A sheet of β-strands offers a binder a broad face of mixed chemistry. On this target, a bacterial MORN repeat variant, aromatic side chains lie among polar groups, with lysines and arginines close by. The problem for a helical minibinder of 88 residues is to cover nonpolar surface while giving charged and polar groups suitable partners. All structures and changes in binding described here come from calculation, not experiment.

The target sequence is: MARRLPEKPSAQTSEPFIQNHKDGSLWATGQTKDGQPTGYWEWFRRDGTRLRSGHFTAGVQTGEWTTYDKTGQVYKVTVMKPKKPAVRSSPGGAGS

The starting binder is: DIEEEIDEEFFKEVIKYLVSEAEEQEMTPETVKVQLAFFFRELLRRFERAGRKRAARRLMRFWDRVQDLLEEAVEDENISAFFRRLLQ

In silico complex, binder last:
């Protein structure tokens, strides 16, 4: 099934992803497309507080990634930059 | 036998792959966690389809240890420490 993505939202080809800590509390939630992380993602500590959030584009962290402290306030924001291999460094297809 | 080979071989391959990928692409711990999670989910599905319950249980135990180290790496923003501890 090698269909190119049309104008549609990623919801049709993306799947929700949930992973829990060992104690069953939420650790990570987001979406995947073709086995790669995509869209908005959130990460949580075992006590339920948000640790980090941000976006992936085709398996790569992009844009602003926000780290939260244990009170839920923004601690820092990191802007992800494209790296040299993000463009066309994987002609062999073993990308991620 | 086969389950032992799969456990050790896959663990070693995962470690080698992650170290190589992380250094080449300057991956963050979050990216490593997601990539590993997908790899292990797919491998677990393959074991379950094949009826290999012991291999699946051993993979889940390994993943359990990996999650502990990844949680530390994500909080500390230090993927090198994760690899160092995982290889011990």
């Amino acid at each position: 099934m090698a269909r190119r993505l049309p104008e549609k939202p990623s919801a049709q080809t993306s799947e929700p992803f949930i992973q829990n800590h060992k104690d069953g509390s939420l650790w990570a939630t987001g979406q995947t497309k073709d086995g790669q992380p995509t869209g908005y993602w959130e990460w949580f500590r075992r006590d339920g507080t948000r640790l980090r959030s941000g976006h992936f584009t085709a398996g790569v962290q992009t844009g602003e990634w926000t780290t939260y402290d244990k009170t839920g306030q923004v601690y820092k924001v990191t802007v992800m930059k494209p790296k040299k291999p993000a463009v066309r460094s994987s002609p062999g297809g073993a990308g991620s | 036998d086969i389950e032992e080979e799969i456990d050790e071989e896959f663990f070693k391959e995962v470690i080698k792959y992650l170290v190589s990928e992380a250094e080449e692409q300057e991956m963050t711990p979050e990216t490593v966690k997601v990539q590993l999670a997908f790899f292990f989910r797919e491998l677990l599905r393959r074991f379950e389809r094949a009826g290999r319950k012991r291999a699946a249980r051993r993979l889940m135990r390994f993943w359990d240890r990996v999650q502990d180290l990844l949680e530390e790496a994500v909080e500390d923003e230090n993927i090198s420490a994760f690899f160092r501890r995982l290889l011990q």

The binder presents its second and third helices to the target. Each round makes one mutation in the running best, which at first is the starting design.

## Round 1: p.Glu75Asp

The mutation p.Glu75Asp is predicted to weaken binding. Glu75, in binder helix 3, forms a salt bridge with target Arg45. Aspartate keeps the charge but is one methylene shorter, so it may lack the reach. The variant cannot be placed reliably on the target, which leaves this explanation tentative.

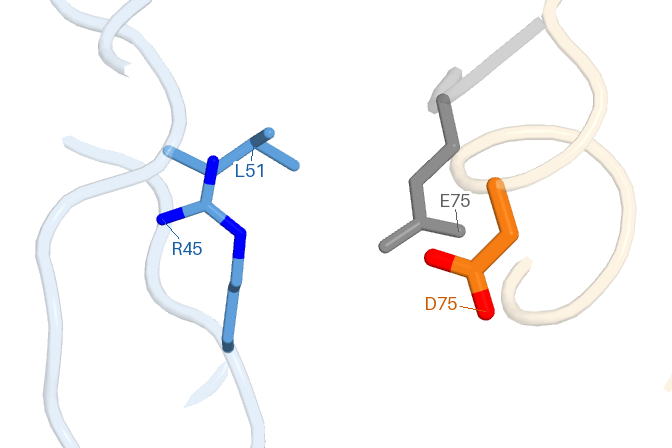
Binder p.Glu75Asp is shown with target Arg45 and Leu51, with the old side chain gray, the new one orange and target residues blue, as in all close-ups. Here and below, any dashes link polar atoms that lie close in one sampled model; only those that persist from model to model count as bonds in the text.

## Round 2: p.Gln67Leu

The calculation disfavors p.Gln67Leu. In helix 3, Gln67 lies against target Trp27 and hydrogen-bonds to the backbone of target Asn20. Leucine cannot make that bond and probably suits this partly polar spot less well, although its modelled position is too uncertain to tell.

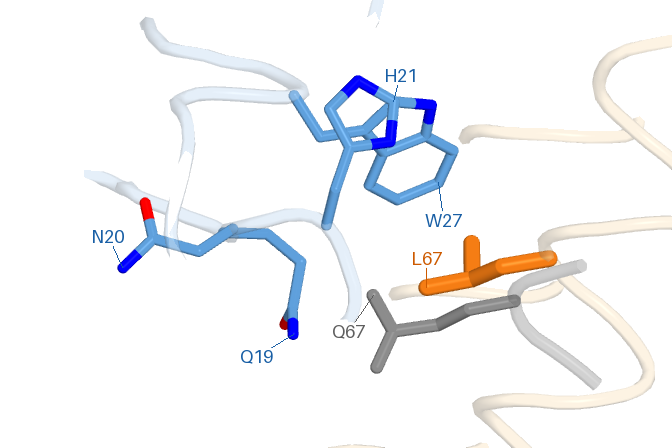
Binder p.Gln67Leu is shown with target Gln19, Asn20, His21 and Trp27.

## Round 3: p.Glu71Arg

Reversing a charge with p.Glu71Arg is expected to hurt. Glu71, also in helix 3, touches target His21 and Trp27, hydrogen-bonds to that histidine and pairs with target Arg46. Arginine would plausibly turn the attraction into repulsion, though no dependable binding arrangement emerges. The starting design remains the running best.

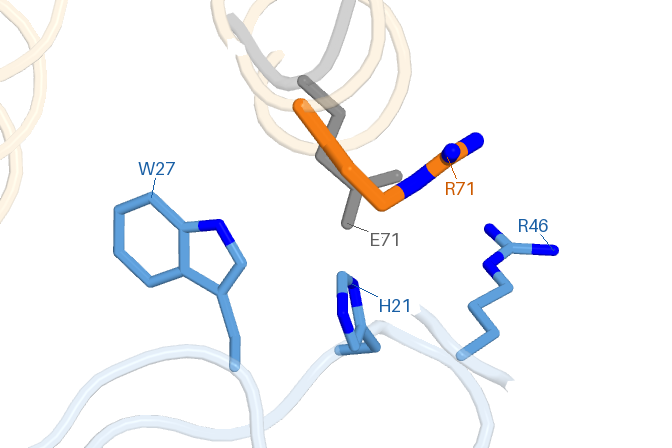
Binder p.Glu71Arg is shown with target His21, Trp27 and Arg46.

## Round 4: p.Lys33Trp

The mutation p.Lys33Trp is predicted to strengthen binding greatly. Lys33, in helix 2, hydrogen-bonds to target Gln19 and rests on target Trp27 and Trp43. Tryptophan gives up the bond but stays in contact with these residues and extends to target Phe17 and Ala28. Binder Glu30 also gains a hydrogen bond to target Gln61. The broad indole ring probably covers this aromatic patch better than a slender, charged chain can. This variant becomes the running best.

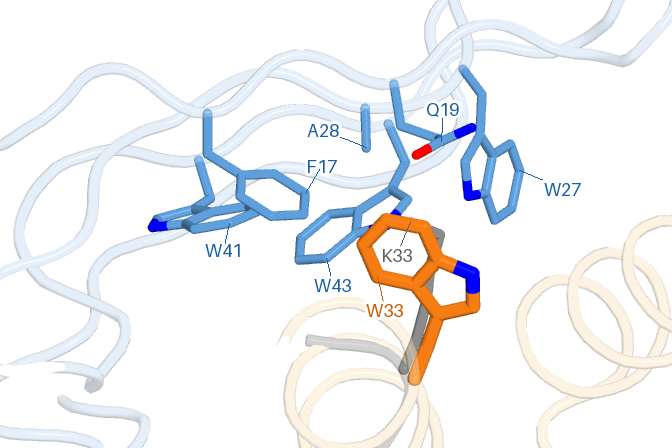
Binder p.Lys33Trp is shown with target Phe17, Gln19, Trp27, Ala28, Trp41 and Trp43.

## Round 5: p.Glu26Gly

With p.Glu26Gly, the design is expected to be a much weaker binder. Glu26, in the loop before helix 2, makes a backbone hydrogen bond to target Lys83, whereas glycine keeps no lasting contact. The binder shifts, and despite some new contacts elsewhere, its Trp33 leaves target Phe17, Gln19 and Trp27. Glycine's flexibility may loosen the loop that positions the helix.

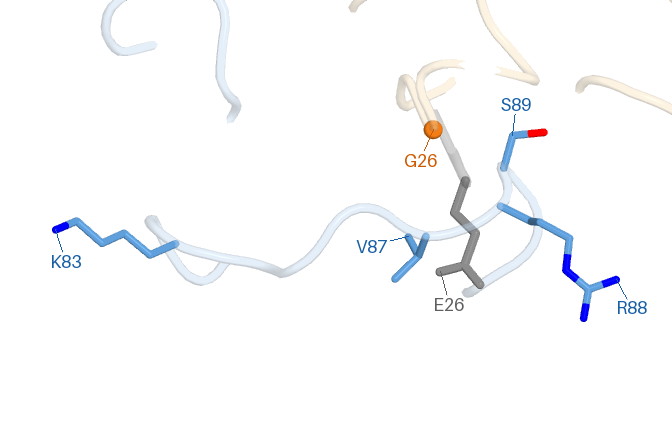
Binder p.Glu26Gly is shown with target Lys83, Val87, Arg88 and Ser89.

## Round 6: p.Arg41Glu

The mutation p.Arg41Glu is predicted to impair binding. Arg41, in helix 2, lies against target Phe17 and hydrogen-bonds to target Gln19 and the backbone of target Ile18. Glutamate keeps the Phe17 and Gln19 interactions but loses the backbone bond, probably because a carboxylate cannot donate a hydrogen to a carbonyl. Binder Trp33 also loses touch with target Phe17 and Gln19.

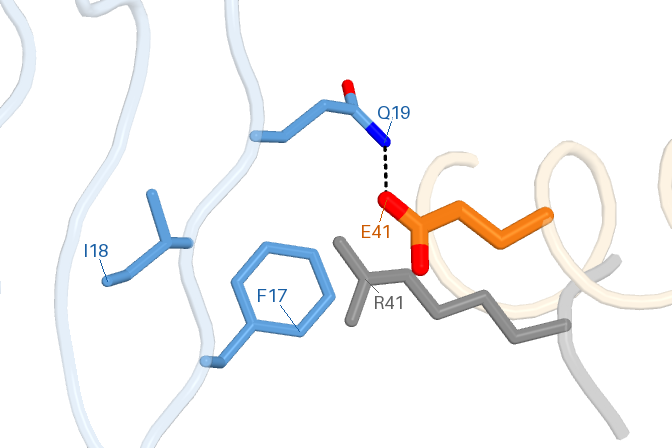
Binder p.Arg41Glu is shown with target Phe17, Ile18 and Gln19.

## Round 7: p.Arg41Tyr

An aromatic ring at the same position, p.Arg41Tyr, is disfavored by the calculation. Tyrosine still meets target Phe17 but makes neither of arginine's hydrogen bonds. Covering the target's ring appears insufficient without these polar links.

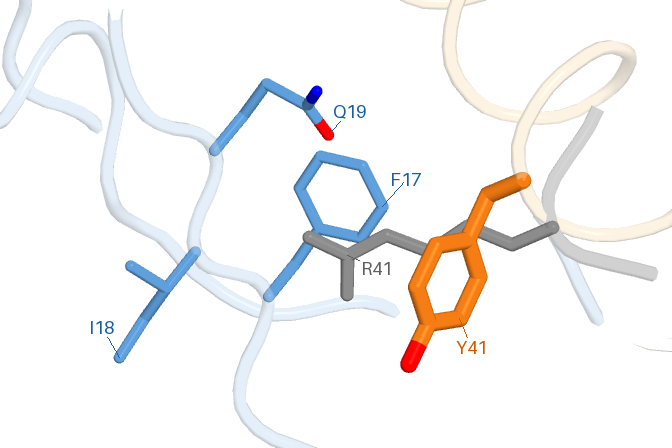
Binder p.Arg41Tyr is shown with target Phe17, Ile18 and Gln19.

## Round 8: p.Glu75Gln

The mutation p.Glu75Gln is predicted to weaken binding sharply. In the running best, Glu75 pairs with target Arg45 and touches target Leu51. Glutamine only grazes target Arg45 and Thr67, and binder Trp33 trades target Phe17, Gln19 and Trp27 for Arg52. Glutamine has glutamate's length without its charge, and aspartate has the charge without the length, so this position seems to need both.

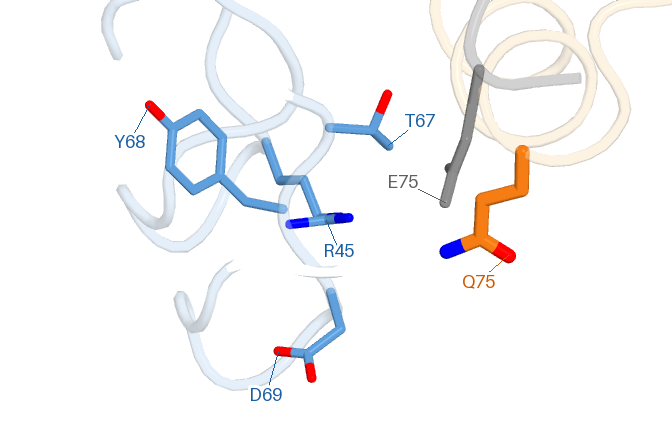
Binder p.Glu75Gln is shown with target Arg45, Thr67, Tyr68 and Asp69, with the old binder overlaid on the new pose.

## Round 9: p.Val74Leu

The mutation p.Val74Leu is expected to help. Val74, in helix 3, touches target Trp27 and makes a backbone hydrogen bond to target Arg52. Leucine preserves both and also reaches target Trp43 and Leu51, so its longer side chain probably fills nonpolar space that valine leaves open. Binder Gln67 and Leu70 settle against target Trp27, while Gln67 loses its bond to target Asn20 and binder Glu75 leaves target Leu51. The design carrying Trp33 and Leu74 becomes the running best.

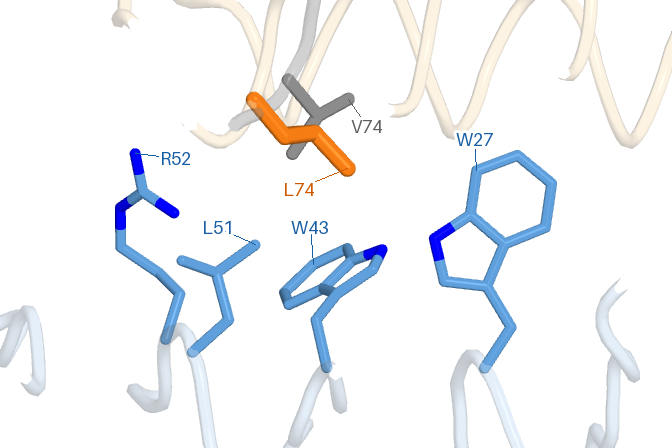
Binder p.Val74Leu is shown with target Trp27, Trp43, Leu51 and Arg52.

## Round 10: p.Trp33Met

The calculation strongly disfavors p.Trp33Met. Where tryptophan spans the target's aromatic patch from Phe17 to Trp43, methionine holds no stable contact. The binder shifts and its Asp64 loses a salt bridge to target Lys22. Hydrophobicity alone seems inadequate here, since methionine, like the original lysine, lacks a broad, rigid face.

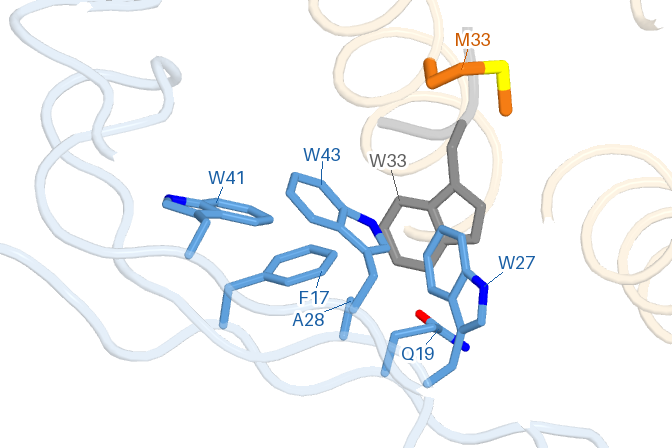
Binder p.Trp33Met is shown with target Phe17, Gln19, Trp27, Ala28, Trp41 and Trp43.

## Round 11: p.Arg41Gln

The mutation p.Arg41Gln is expected to hurt considerably. Glutamine stays against target Phe17 but forms neither hydrogen bond to target Ile18 or Gln19. Binder Trp33 also loses target Gln19, and binder Leu70 leaves target Trp27. An amide can donate hydrogen bonds, so arginine's reach and geometry probably matter too.

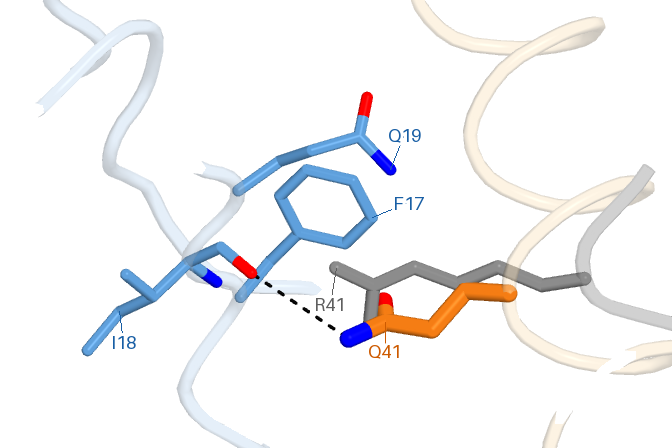
Binder p.Arg41Gln is shown with target Phe17, Ile18 and Gln19.

## Round 12: p.Leu74Lys

The p.Leu74Lys variant is expected to be a far weaker binder. Leucine sits among target Trp27, Trp43 and Leu51. Lysine would bring a positive charge into these nonpolar surroundings, near target Arg52. That mismatch is a likely cause, but the model offers no trustworthy placement with which to check it.

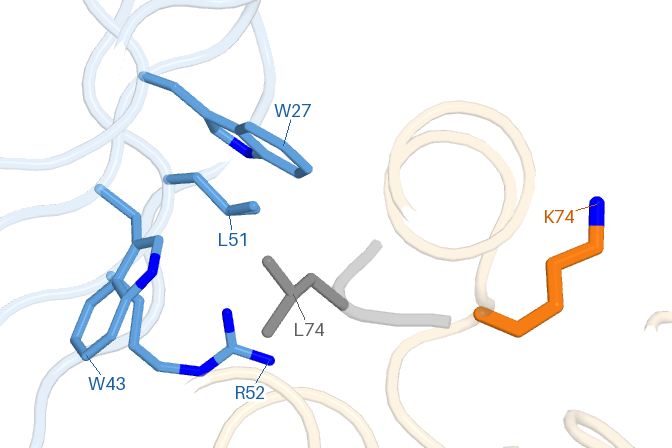
Binder p.Leu74Lys is shown with target Trp27, Trp43, Leu51 and Arg52, with the variant overlaid on the earlier design's pose.

## Round 13: p.Gln35Arg

The mutation p.Gln35Arg is predicted to leave binding essentially unchanged. Although position 35 lies in helix 2 near interface residues, neither side chain engages the target consistently, which probably explains the indifference. The running best keeps glutamine.

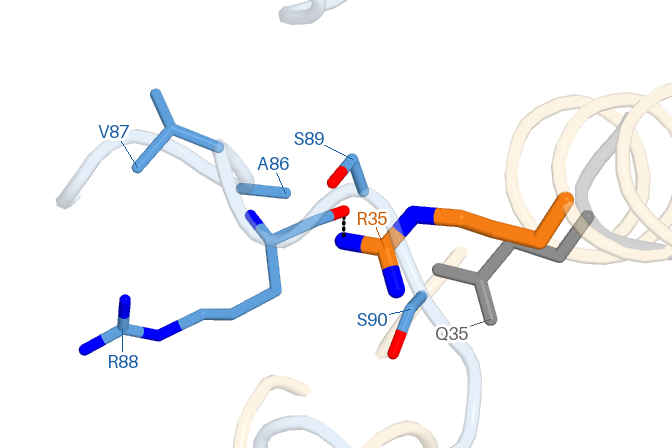
Binder p.Gln35Arg is shown with target Ala86, Val87, Arg88, Ser89 and Ser90.

## Round 14: p.Trp33Tyr

Exchanging aromatics with p.Trp33Tyr is predicted to impair binding. Tyrosine retains target Phe17, Trp27 and Trp43 but misses Gln19 and Ala28. The salt bridge from binder Asp64 to target Lys22 disappears, as does the contact of binder Leu70 with target Trp27. The predicted penalty is smaller than methionine's, suggesting that a single ring does part of the indole's job.

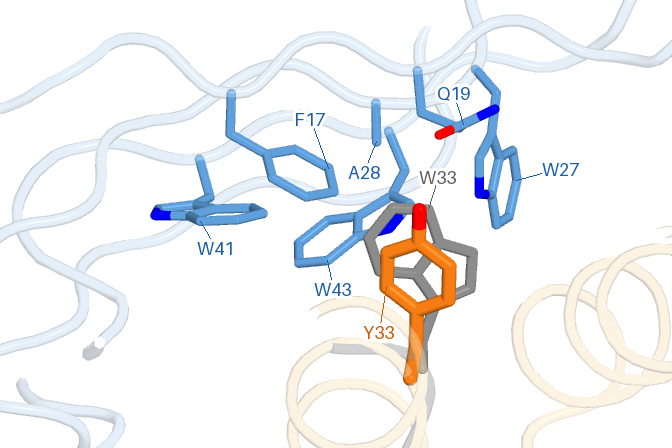
Binder p.Trp33Tyr is shown with target Phe17, Gln19, Trp27, Ala28, Trp41 and Trp43.

## Round 15: p.Arg41Leu

The mutation p.Arg41Leu is strongly disfavored by the calculation. Leucine touches target Phe17, Gln19, Trp27 and Trp43, but in a different binding arrangement and without arginine's hydrogen bonds. Every replacement tried here loses the bond to the target's Ile18 backbone, a plausible shared cause. The contacts do not clearly explain why glutamine and leucine fare worse than glutamate and tyrosine.

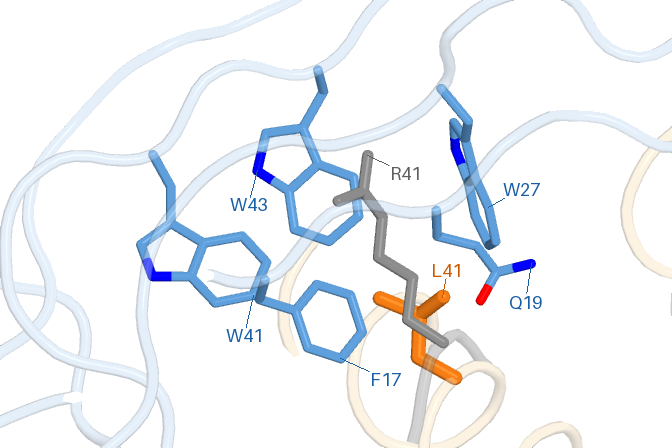
Binder p.Arg41Leu is shown with target Phe17, Gln19, Trp27, Trp41 and Trp43, with the old binder overlaid on the new pose.

## Round 16: p.Glu75Val

The mutation p.Glu75Val is predicted to weaken binding substantially. The salt bridge to target Arg45 is lost, and valine only brushes target Leu51, Thr67 and Tyr75. The binder shifts, taking its Phe38 away from target Gln36 and Trp41. Short and uncharged, valine lacks both properties that this position appears to need.

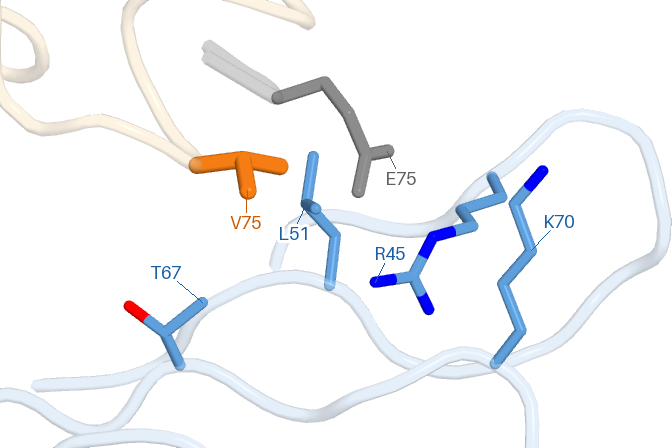
Binder p.Glu75Val is shown with target Arg45, Leu51, Thr67 and Lys70.

## Round 17: p.Glu30Ala

Trimming a side chain with p.Glu30Ala is expected to hurt markedly. Glu30, in helix 2, lies against target Trp43 and Trp65, forms a salt bridge with target Arg52 and hydrogen-bonds to target Gln61. Alanine still touches the tryptophans but loses both polar interactions, and binder Asp64 loses its salt bridge to target Lys22. The carboxylate therefore seems to supply much of this residue's value.

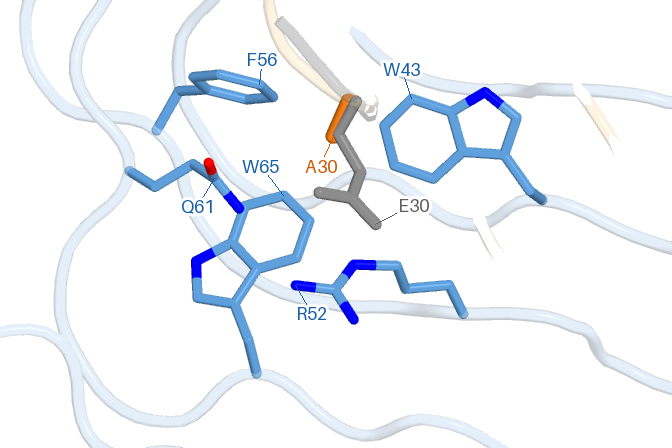
Binder p.Glu30Ala is shown with target Trp43, Arg52, Phe56, Gln61 and Trp65.

## Round 18: p.Gln67Arg

The calculation disfavors p.Gln67Arg. In the running best, Gln67 rests against target Lys22 and Trp27. Arginine instead touches target His21 and hydrogen-bonds to the backbone of target Asn20 and His21. However, binder Arg41 loses its bonds to target Ile18 and Gln19, and binder Asp64 loses its salt bridge to target Lys22. The local gain seems to cost more elsewhere. Together with the leucine result, this suggests that a neutral, polar side chain fits best.

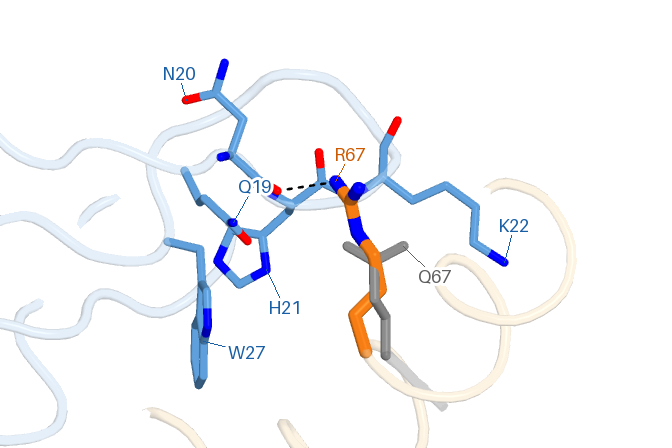
Binder p.Gln67Arg is shown with target Gln19, Asn20, His21, Lys22 and Trp27.

## The resulting design

The best design overall carries p.Lys33Trp and p.Val74Leu. It is predicted to bind far more strongly than the starting design, and its interface is modelled with confidence.

Its sequence is: DIEEEIDEEFFKEVIKYLVSEAEEQEMTPETVWVQLAFFFRELLRRFERAGRKRAARRLMRFWDRVQDLLEEALEDENISAFFRRLLQ

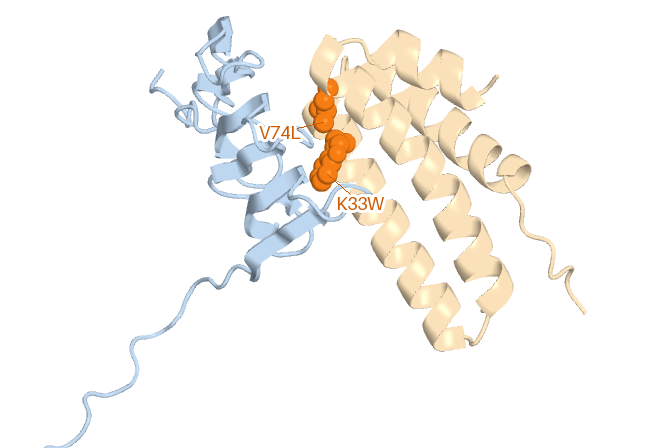
The final complex is shown with the target pale blue, the binder pale orange and the side chains that differ from the start as orange spheres.

The predictions favor a nonpolar center with well-matched polar groups around it. Binder position 33 is best served by tryptophan, spread across target Phe17, Trp27 and Trp43, and position 74 by leucine, against target Trp27, Trp43 and Leu51. Binder Val34, Phe38 and Leu70 add further packing in the model, though they are not varied here.

Around this center, the predictions favor glutamates at binder positions 30, 71 and 75, facing target Arg52, Arg46 and Arg45, respectively. They also favor arginine at 41, reaching the target's Ile18 backbone and Gln19, and glutamine at 67. They disfavor shortening, neutralizing or reversing those acidic side chains, placing positive charge in the nonpolar center, shrinking the ring at 33 and putting glycine at loop position 26. A new contact is expected to be worth little if it displaces those already holding the helices in place.